The target is a putative oxidoreductase from an unclassified Planctomycetota bacterium, possibly a single domain of it.

Target sequence: MNRSDEDSARSRPPGPRTSLVTGASSGIGRAIAEALAQRGDRVALLARRRERLEEVAAALPPASDGSAHLVLPADLTDSGAIAAAIETLRAEFGRLDLLVNDAGMGYRALVTELEPDLVRRVFATNVEGLLHMCRLAHPLLAVSASPVVVNVASVVGRRGIPGQSVYAASKAAVCSIGEALRLEWAADGIRVCTLNPALTTTGFFDAQPNPAGLPDPDLSGSATPESVALEVLALDERPRPERSLRWKWWLLGALTPIFPHLSDRLTVKRLGGGWRVPRW

Starting binder: HYGLTRPEAESAARRIAAPLLEYGPGAVENDPPDDQRLFRDLAAAARKIRDGDVTDANLDRFFDLIEQV

Predicted complex (target, then binder):
Amino acid sequence: MNRSDEDSARSRPPGPRTSLVTGASSGIGRAIAEALAQRGDRVALLARRRERLEEVAAALPPASDGSAHLVLPADLTDSGAIAAAIETLRAEFGRLDLLVNDAGMGYRALVTELEPDLVRRVFATNVEGLLHMCRLAHPLLAVSASPVVVNVASVVGRRGIPGQSVYAASKAAVCSIGEALRLEWAADGIRVCTLNPALTTTGFFDAQPNPAGLPDPDLSGSATPESVALEVLALDERPRPERSLRWKWWLLGALTPIFPHLSDRLTVKRLGGGWRVPRW
Amino acid sequence: HYGLTRPEAESAARRIAAPLLEYGPGAVENDPPDDQRLFRDLAAAARKIRDGDVTDANLDRFFDLIEQV
């Protein structure tokens, strides 16, 4: 058996790059799927609602070899549905070159106002579903010549803010998972990247539970979903461990473990006041 | 400087400057223009701290810029 033949087959993948995007029916995930299709990828789109996925897929240009994109309806809280979706992906694509974990659920509430079922659903979607997606996709990634995973977290995963403690905690977990996975998967040649967007102009804030009616954040200076999608493509082409968008939010995260008092003051200032900065 | 002694302020400035300079100027190209300008000013102040040019004026400038974040 000649190892040179195996290395050659791995270094010359047949056909377009194959990609899977979770949360692909709206917002950042849809923009990512669109940018990947424009690049010529064959894209698998995963989200809960088949009809919305079909609408997105119908608007995509075909893959560079003319092949059709793949619609994978699944709820990330249902590990059996994820397994079925990944088996369909295996049968249709045979390998996975890029996994983008963008599916997520927001939640705006003060801790005193939390509803336990919504807390569980946020973690089930943002953390457990991501872990199951990674676990089940690993065999398909491992046969790729240049496999990449991009986990879409958030700048609030590195610096929590009032009214988003549960969402921020779930995204901190995603950041930590990425740190572990990039070491676990190095022997397989799988590059694991974390992308931390800040505020993006989408329907994400309108769609998330907000039972206390907390005011919407100031969206001035917000990124477009398309600009976030370009950052995903950049990570796929030149992988790095972590990329945070909006340097001011990144700095708040970098300051927090070193100077929590300064980070608290600057955070309250960026939120427009309305929160007390504790004196220590 | 935040109730810090002069040596504590210098130590704080050094610990902030290092990761700021590692973030890199190319990484801010898509930030709003005013934020890009602040980053350049803060990075310049951070380089003085890294290079050992830690006068009272340079510390004051550095923390004044931090307060604009």

All structures and binding outcomes here are computed predictions rather than measurements.

## Mutant 1

In the binder, loop residue P25 has no steady target contact, while E67 in helix 3 salt-bridges target R265 and hydrogen-bonds through its backbone to K269. What do P25A and E67D do?

Prediction: Binding is stronger, and this mutant becomes the baseline for further replacements. A25 makes no steady contact, and the shorter D67 keeps only the backbone bond. The salt bridge seems dispensable, but the contacts do not explain the gain.

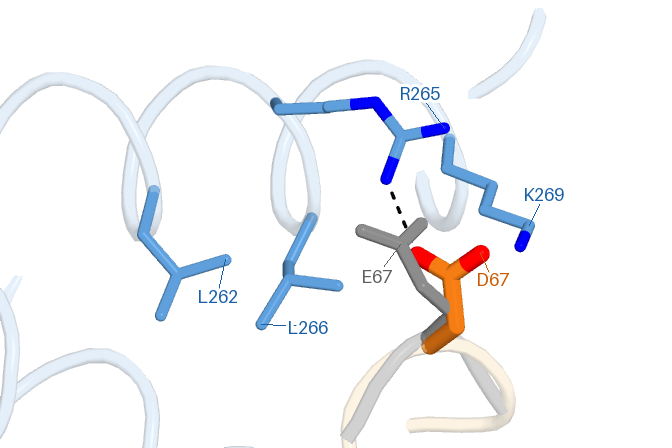
E67D near target R265 and K269, with the old side chain gray, the new one orange and target residues blue. Throughout, dashed lines are the polar contacts of just the one model drawn; only those that persist from model to model count as bonds in the text.

## Mutant 2

In the binder's central loop, V28 rests on target W247 and N30's backbone bonds to R246. How do V28F and N30E fare?

Prediction: Affinity is lower, so the baseline stays. E30 keeps the bond, but F28 and binder L20 both lose W247. Phenylalanine may be too bulky here.

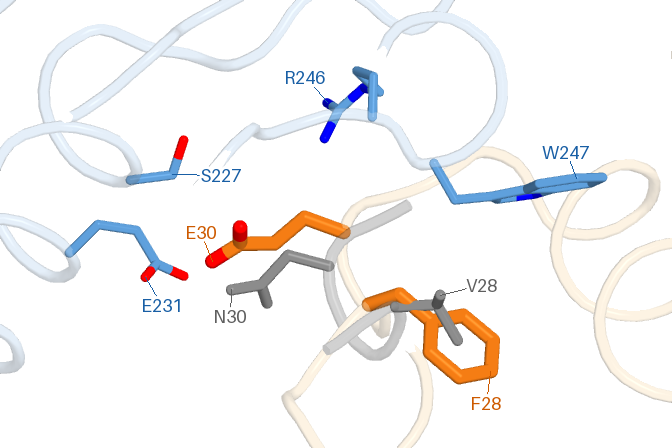
V28F and N30E near target R246 and W247.

## Mutant 3

Binder D35 in helix 2 salt-bridges target K248, and its backbone bonds to W247. D67's backbone bonds to K269. What follows from D35N and D67E?

Prediction: Binding is much weaker, and both are dropped. E67 regains R265, but neutral N35 trades its salt bridge for a hydrogen bond, and helix 1 loses contacts with target F259 and W247. The missing charge at 35 is a plausible cause.

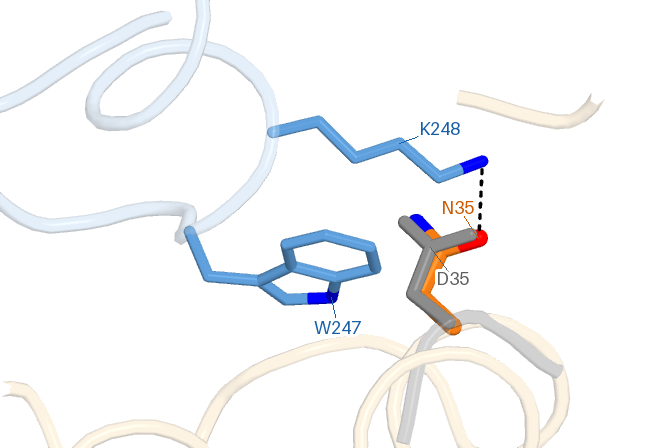
D35N beside target W247 and K248.

## Mutant 4

Binder P19 in helix 1 touches target W250, while loop residue D31 lies against R246 and W247, bonding to the latter's backbone. What about P19E and D31E?

Prediction: The pair weakens binding and is discarded. E19 still touches W250, and E31 adds a bond to R246's backbone. However, binder N30 loses R246, L20 loses W247 and R15 loses F259, so the longer side chains may displace neighbors.

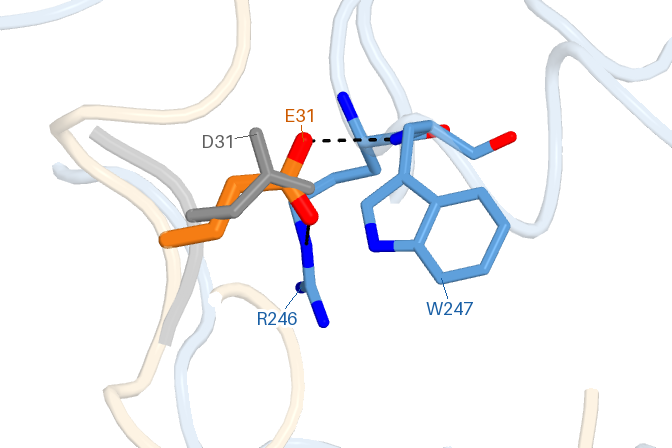
D31E beside target R246 and W247.

## Mutant 5

Binder I16 in helix 1 contacts target L255 and F259, and F39 in helix 2 meets W247. What do I16V and F39H change?

Prediction: Affinity is lower, leaving the baseline in place. V16 no longer reaches F259, while H39 stays on W247. Smaller or more polar side chains probably cover this hydrophobic surface less well.

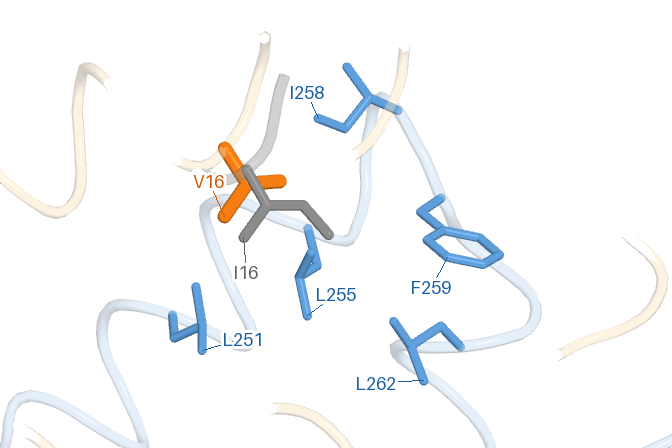
I16V near target L255 and F259.

## Mutant 6

Binder R15 in helix 1 lies on target F259, and V28 on W247. How does binding respond to R15Q and V28S?

Prediction: It is far weaker, and neither is kept. Both positions retain their contacts, but binder Y23 loses its hydrogen bond to R243 and its contact with W247. The replacements may disturb that neighbor indirectly.

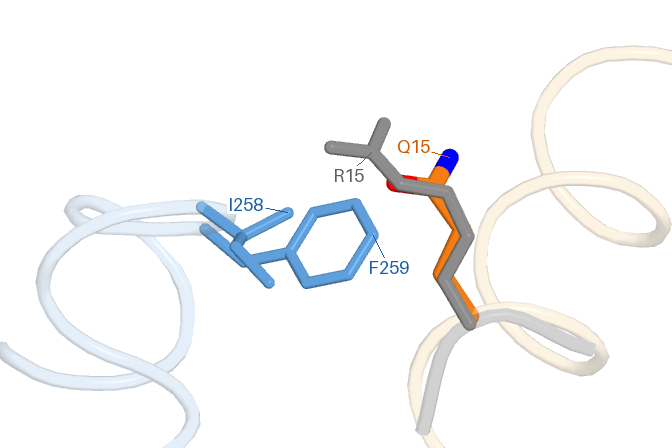
R15Q near target I258 and F259.

## Mutant 7

Binder A12 in helix 1 touches target F259, and L38 in helix 2 touches W247. What happens with A12K and L38D?

Prediction: Affinity is higher, making this the baseline. K12 lies along I258 and F259 and hydrogen-bonds to I258's backbone, while D38 salt-bridges K248. Binder R15 and I16 shift from F259 to I258, and Y2 and L4 pick up F259. Either lysine's long reach or the new charge pair could account for the gain.

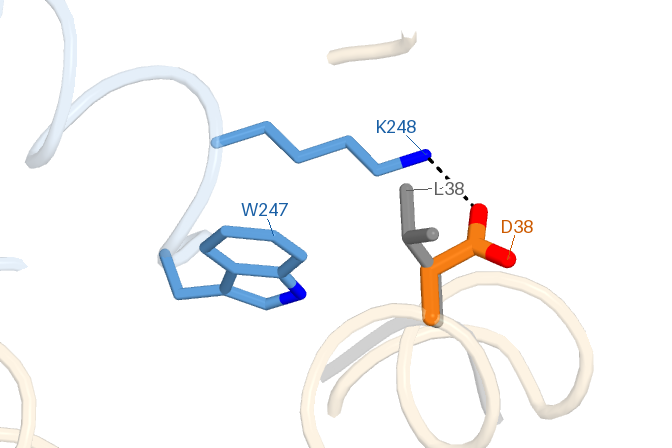
L38D beside target W247 and K248.

## Mutant 8

Binder R15 now contacts target I258, and F39 still meets W247. What is the effect of R15L and F39R?

Prediction: They weaken binding sharply and are set aside. L15 only grazes I258, binder I16 loses it, and F63 loses F259. R39 remains on W247, but its charge may suit this site poorly.

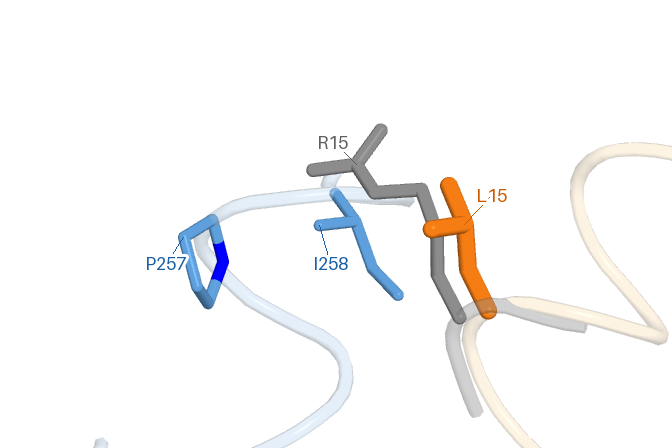
R15L near target P257 and I258.

## Mutant 9

Binder E22 in helix 1 has no steady target contact, whereas D31 engages target R246 and W247. How do E22W and D31L fare?

Prediction: Binding is much weaker, so the baseline stands. No reliable pose emerges, leaving the cause uncertain, though leucine lacks the carboxylate that could bond to W247's backbone.

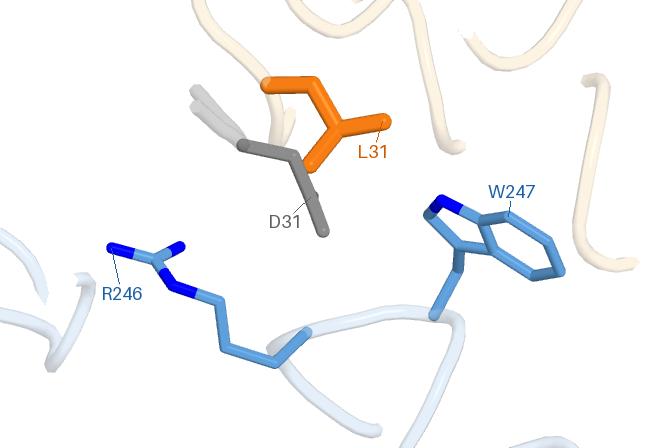
D31L near target R246 and W247, overlaid on the baseline's pose.

## Mutant 10

Binder L4, in the N-terminal loop, touches target F259, and F39 touches W247. What do L4A and F39V do?

Prediction: The pair is very harmful and is dropped. A4 and binder Y2 lose F259, and K12 loses its bond to I258. V39 still touches W247, but shrinking both hydrophobic side chains may loosen the fit.

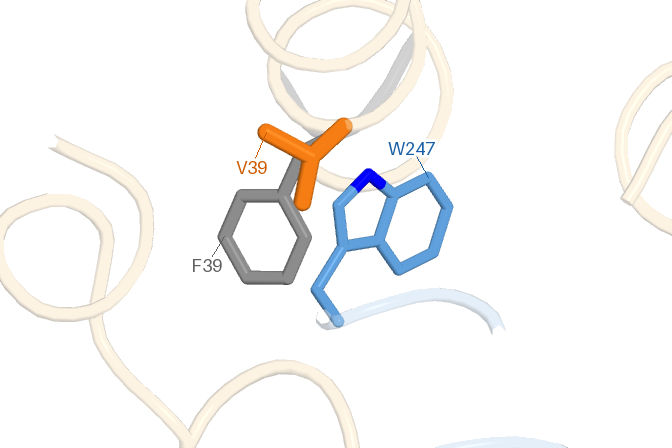
F39V beside target W247.

## Mutant 11

Binder loop residue Y2 contacts target F259 and L262, and D38 salt-bridges K248. What comes of Y2H and D38L?

Prediction: Affinity is about the same, and the baseline is retained. H2 trades L262 for a hydrogen bond to R265, and L38 returns to W247. The salt bridge at 38 appears optional, unless H2 compensates for it.

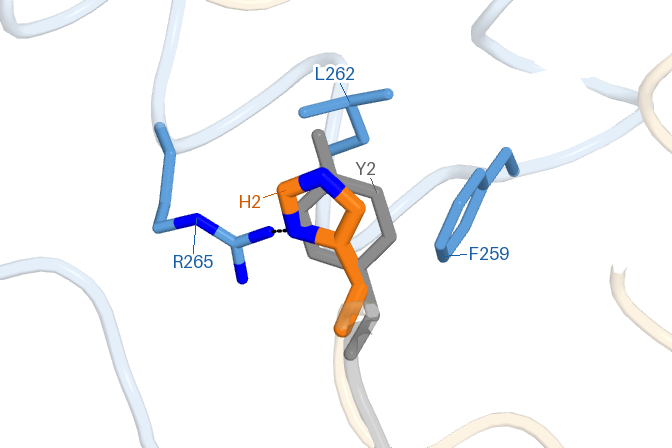
Y2H near target F259, L262 and R265.

## Mutant 12

Binder E22 lacks a steady contact, and D67's backbone bonds to target K269. Do E22D and D67Y matter?

Prediction: They are harmless but bring no clear gain, so neither is adopted. D22 also lacks a steady contact, while Y67 leans on R265 and keeps the K269 bond. A bond made by the backbone can plausibly accommodate varied side chains.

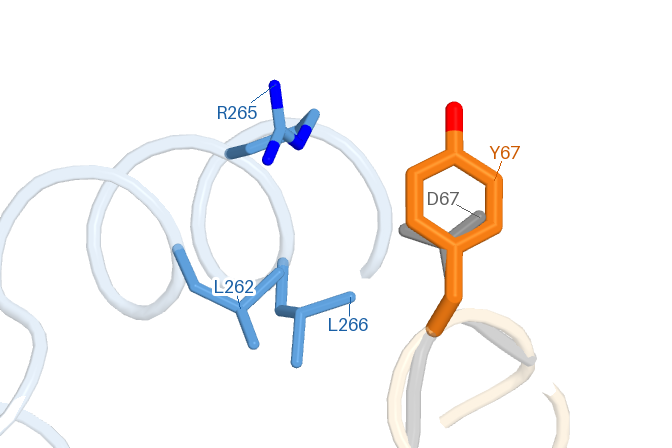
D67Y near target R265 and L266.

## Mutant 13

Binder loop residue P32 rests on target R246, and I66 in helix 3 on L262. What about P32V and I66Y?

Prediction: Affinity is far lower, and the baseline remains. The model cannot place the binder confidently. Valine might relax the loop, or tyrosine might crowd the target's leucines.

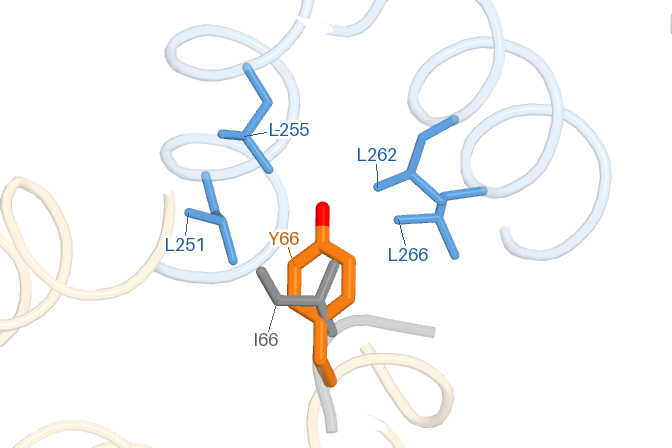
I66Y near target L251, L255, L262 and L266.

## Mutant 14

Binder P19 touches target W250, and N30's backbone bonds to R246. What do P19A and N30S bring?

Prediction: They strengthen binding, and this mutant becomes the baseline. Both contacts persist, offering no explanation. Alanine may stabilize helix 1 better than proline, though S30 could also contribute.

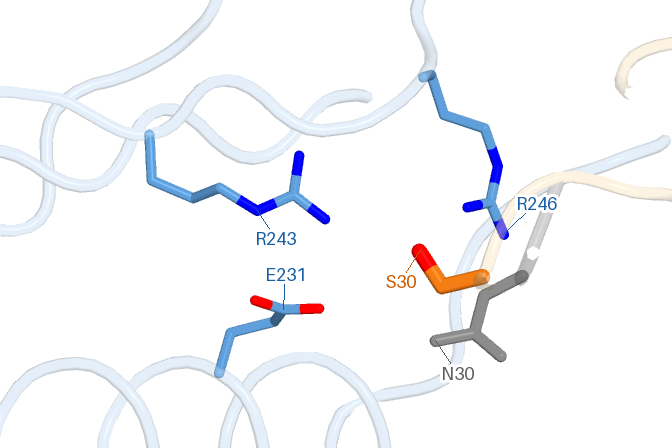
N30S near target E231, R243 and R246.

## Mutant 15

Binder R15 contacts target I258, while K48 in helix 2 has no steady contact. How do R15S and K48R fare?

Prediction: Binding is much weaker, and both are discarded. R48 makes no steady contact, and S15 hardly reaches I258. Binder K12 and I16 stop packing on I258, and Y23 loses its bond to target S244. Arginine's length may help seat helix 1.

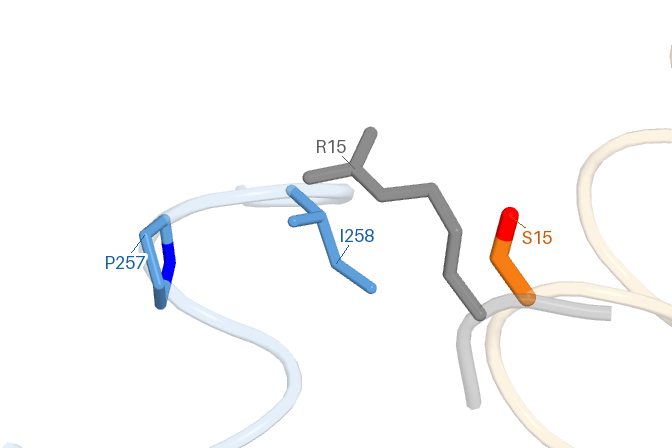
R15S near target P257 and I258.

## Mutant 16

In binder helix 1, A19 touches target W250, and L20 contacts both W247 and W250. What follows from A19S and L20H?

Prediction: The pair is strongly harmful and is not kept. With no dependable pose, one can only suspect that polar side chains suit these tryptophans poorly.

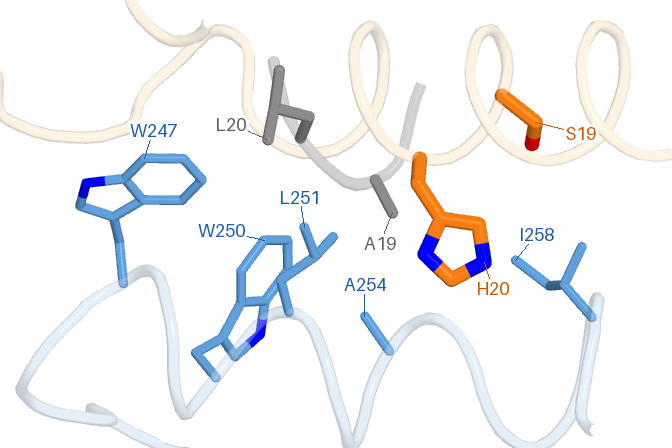
A19S and L20H near target W247 and W250, overlaid on the baseline's pose.

## The resulting design

Mutant 14 is the best overall, carrying A12K, P19A, P25A, N30S, L38D and E67D. Its interface is confidently modelled, and its predicted binding is far stronger than the starting binder's.

Final binder: HYGLTRPEAESKARRIAAALLEYGAGAVESDPPDDQRDFRDLAAAARKIRDGDVTDANLDRFFDLIDQV

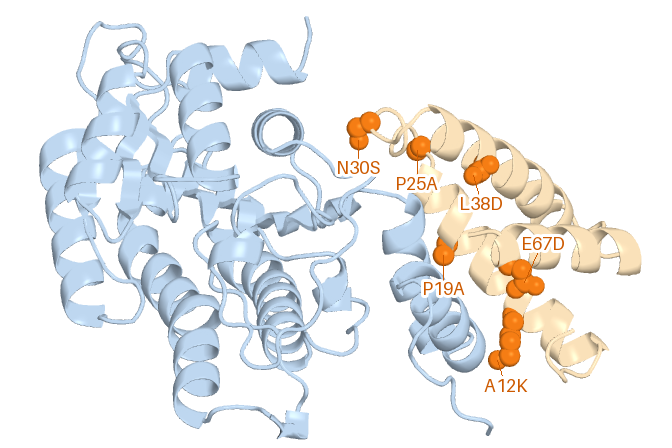
The final complex, with the target pale blue, the binder pale orange and the changed side chains as orange spheres.

## What this target wants

The predictions favor hydrophobic cover for target W247 and W250, supplied by binder A19, L20, Y23, V28, F39, L42 and V69. The target's L255, I258, F259 and L262 patch is served by hydrophobic Y2, L4, I16, F63 and I66, along with the long side chains of K12 and R15.

Polar contacts complete the modelled interface, with aspartate favored at binder 31 for W247's backbone and at 35 for K248. Binder backbone bonds reach target R243, R246, K269 and R270, and positions 38 and 67 appear more flexible in what they accept.

The predictions argue against shortening R15, removing the charge at 31 or 35, adding bulk at 28 or 66, and making the hydrophobic contacts smaller or polar, especially at 39. Because replacements came in pairs, each single-position preference remains an inference.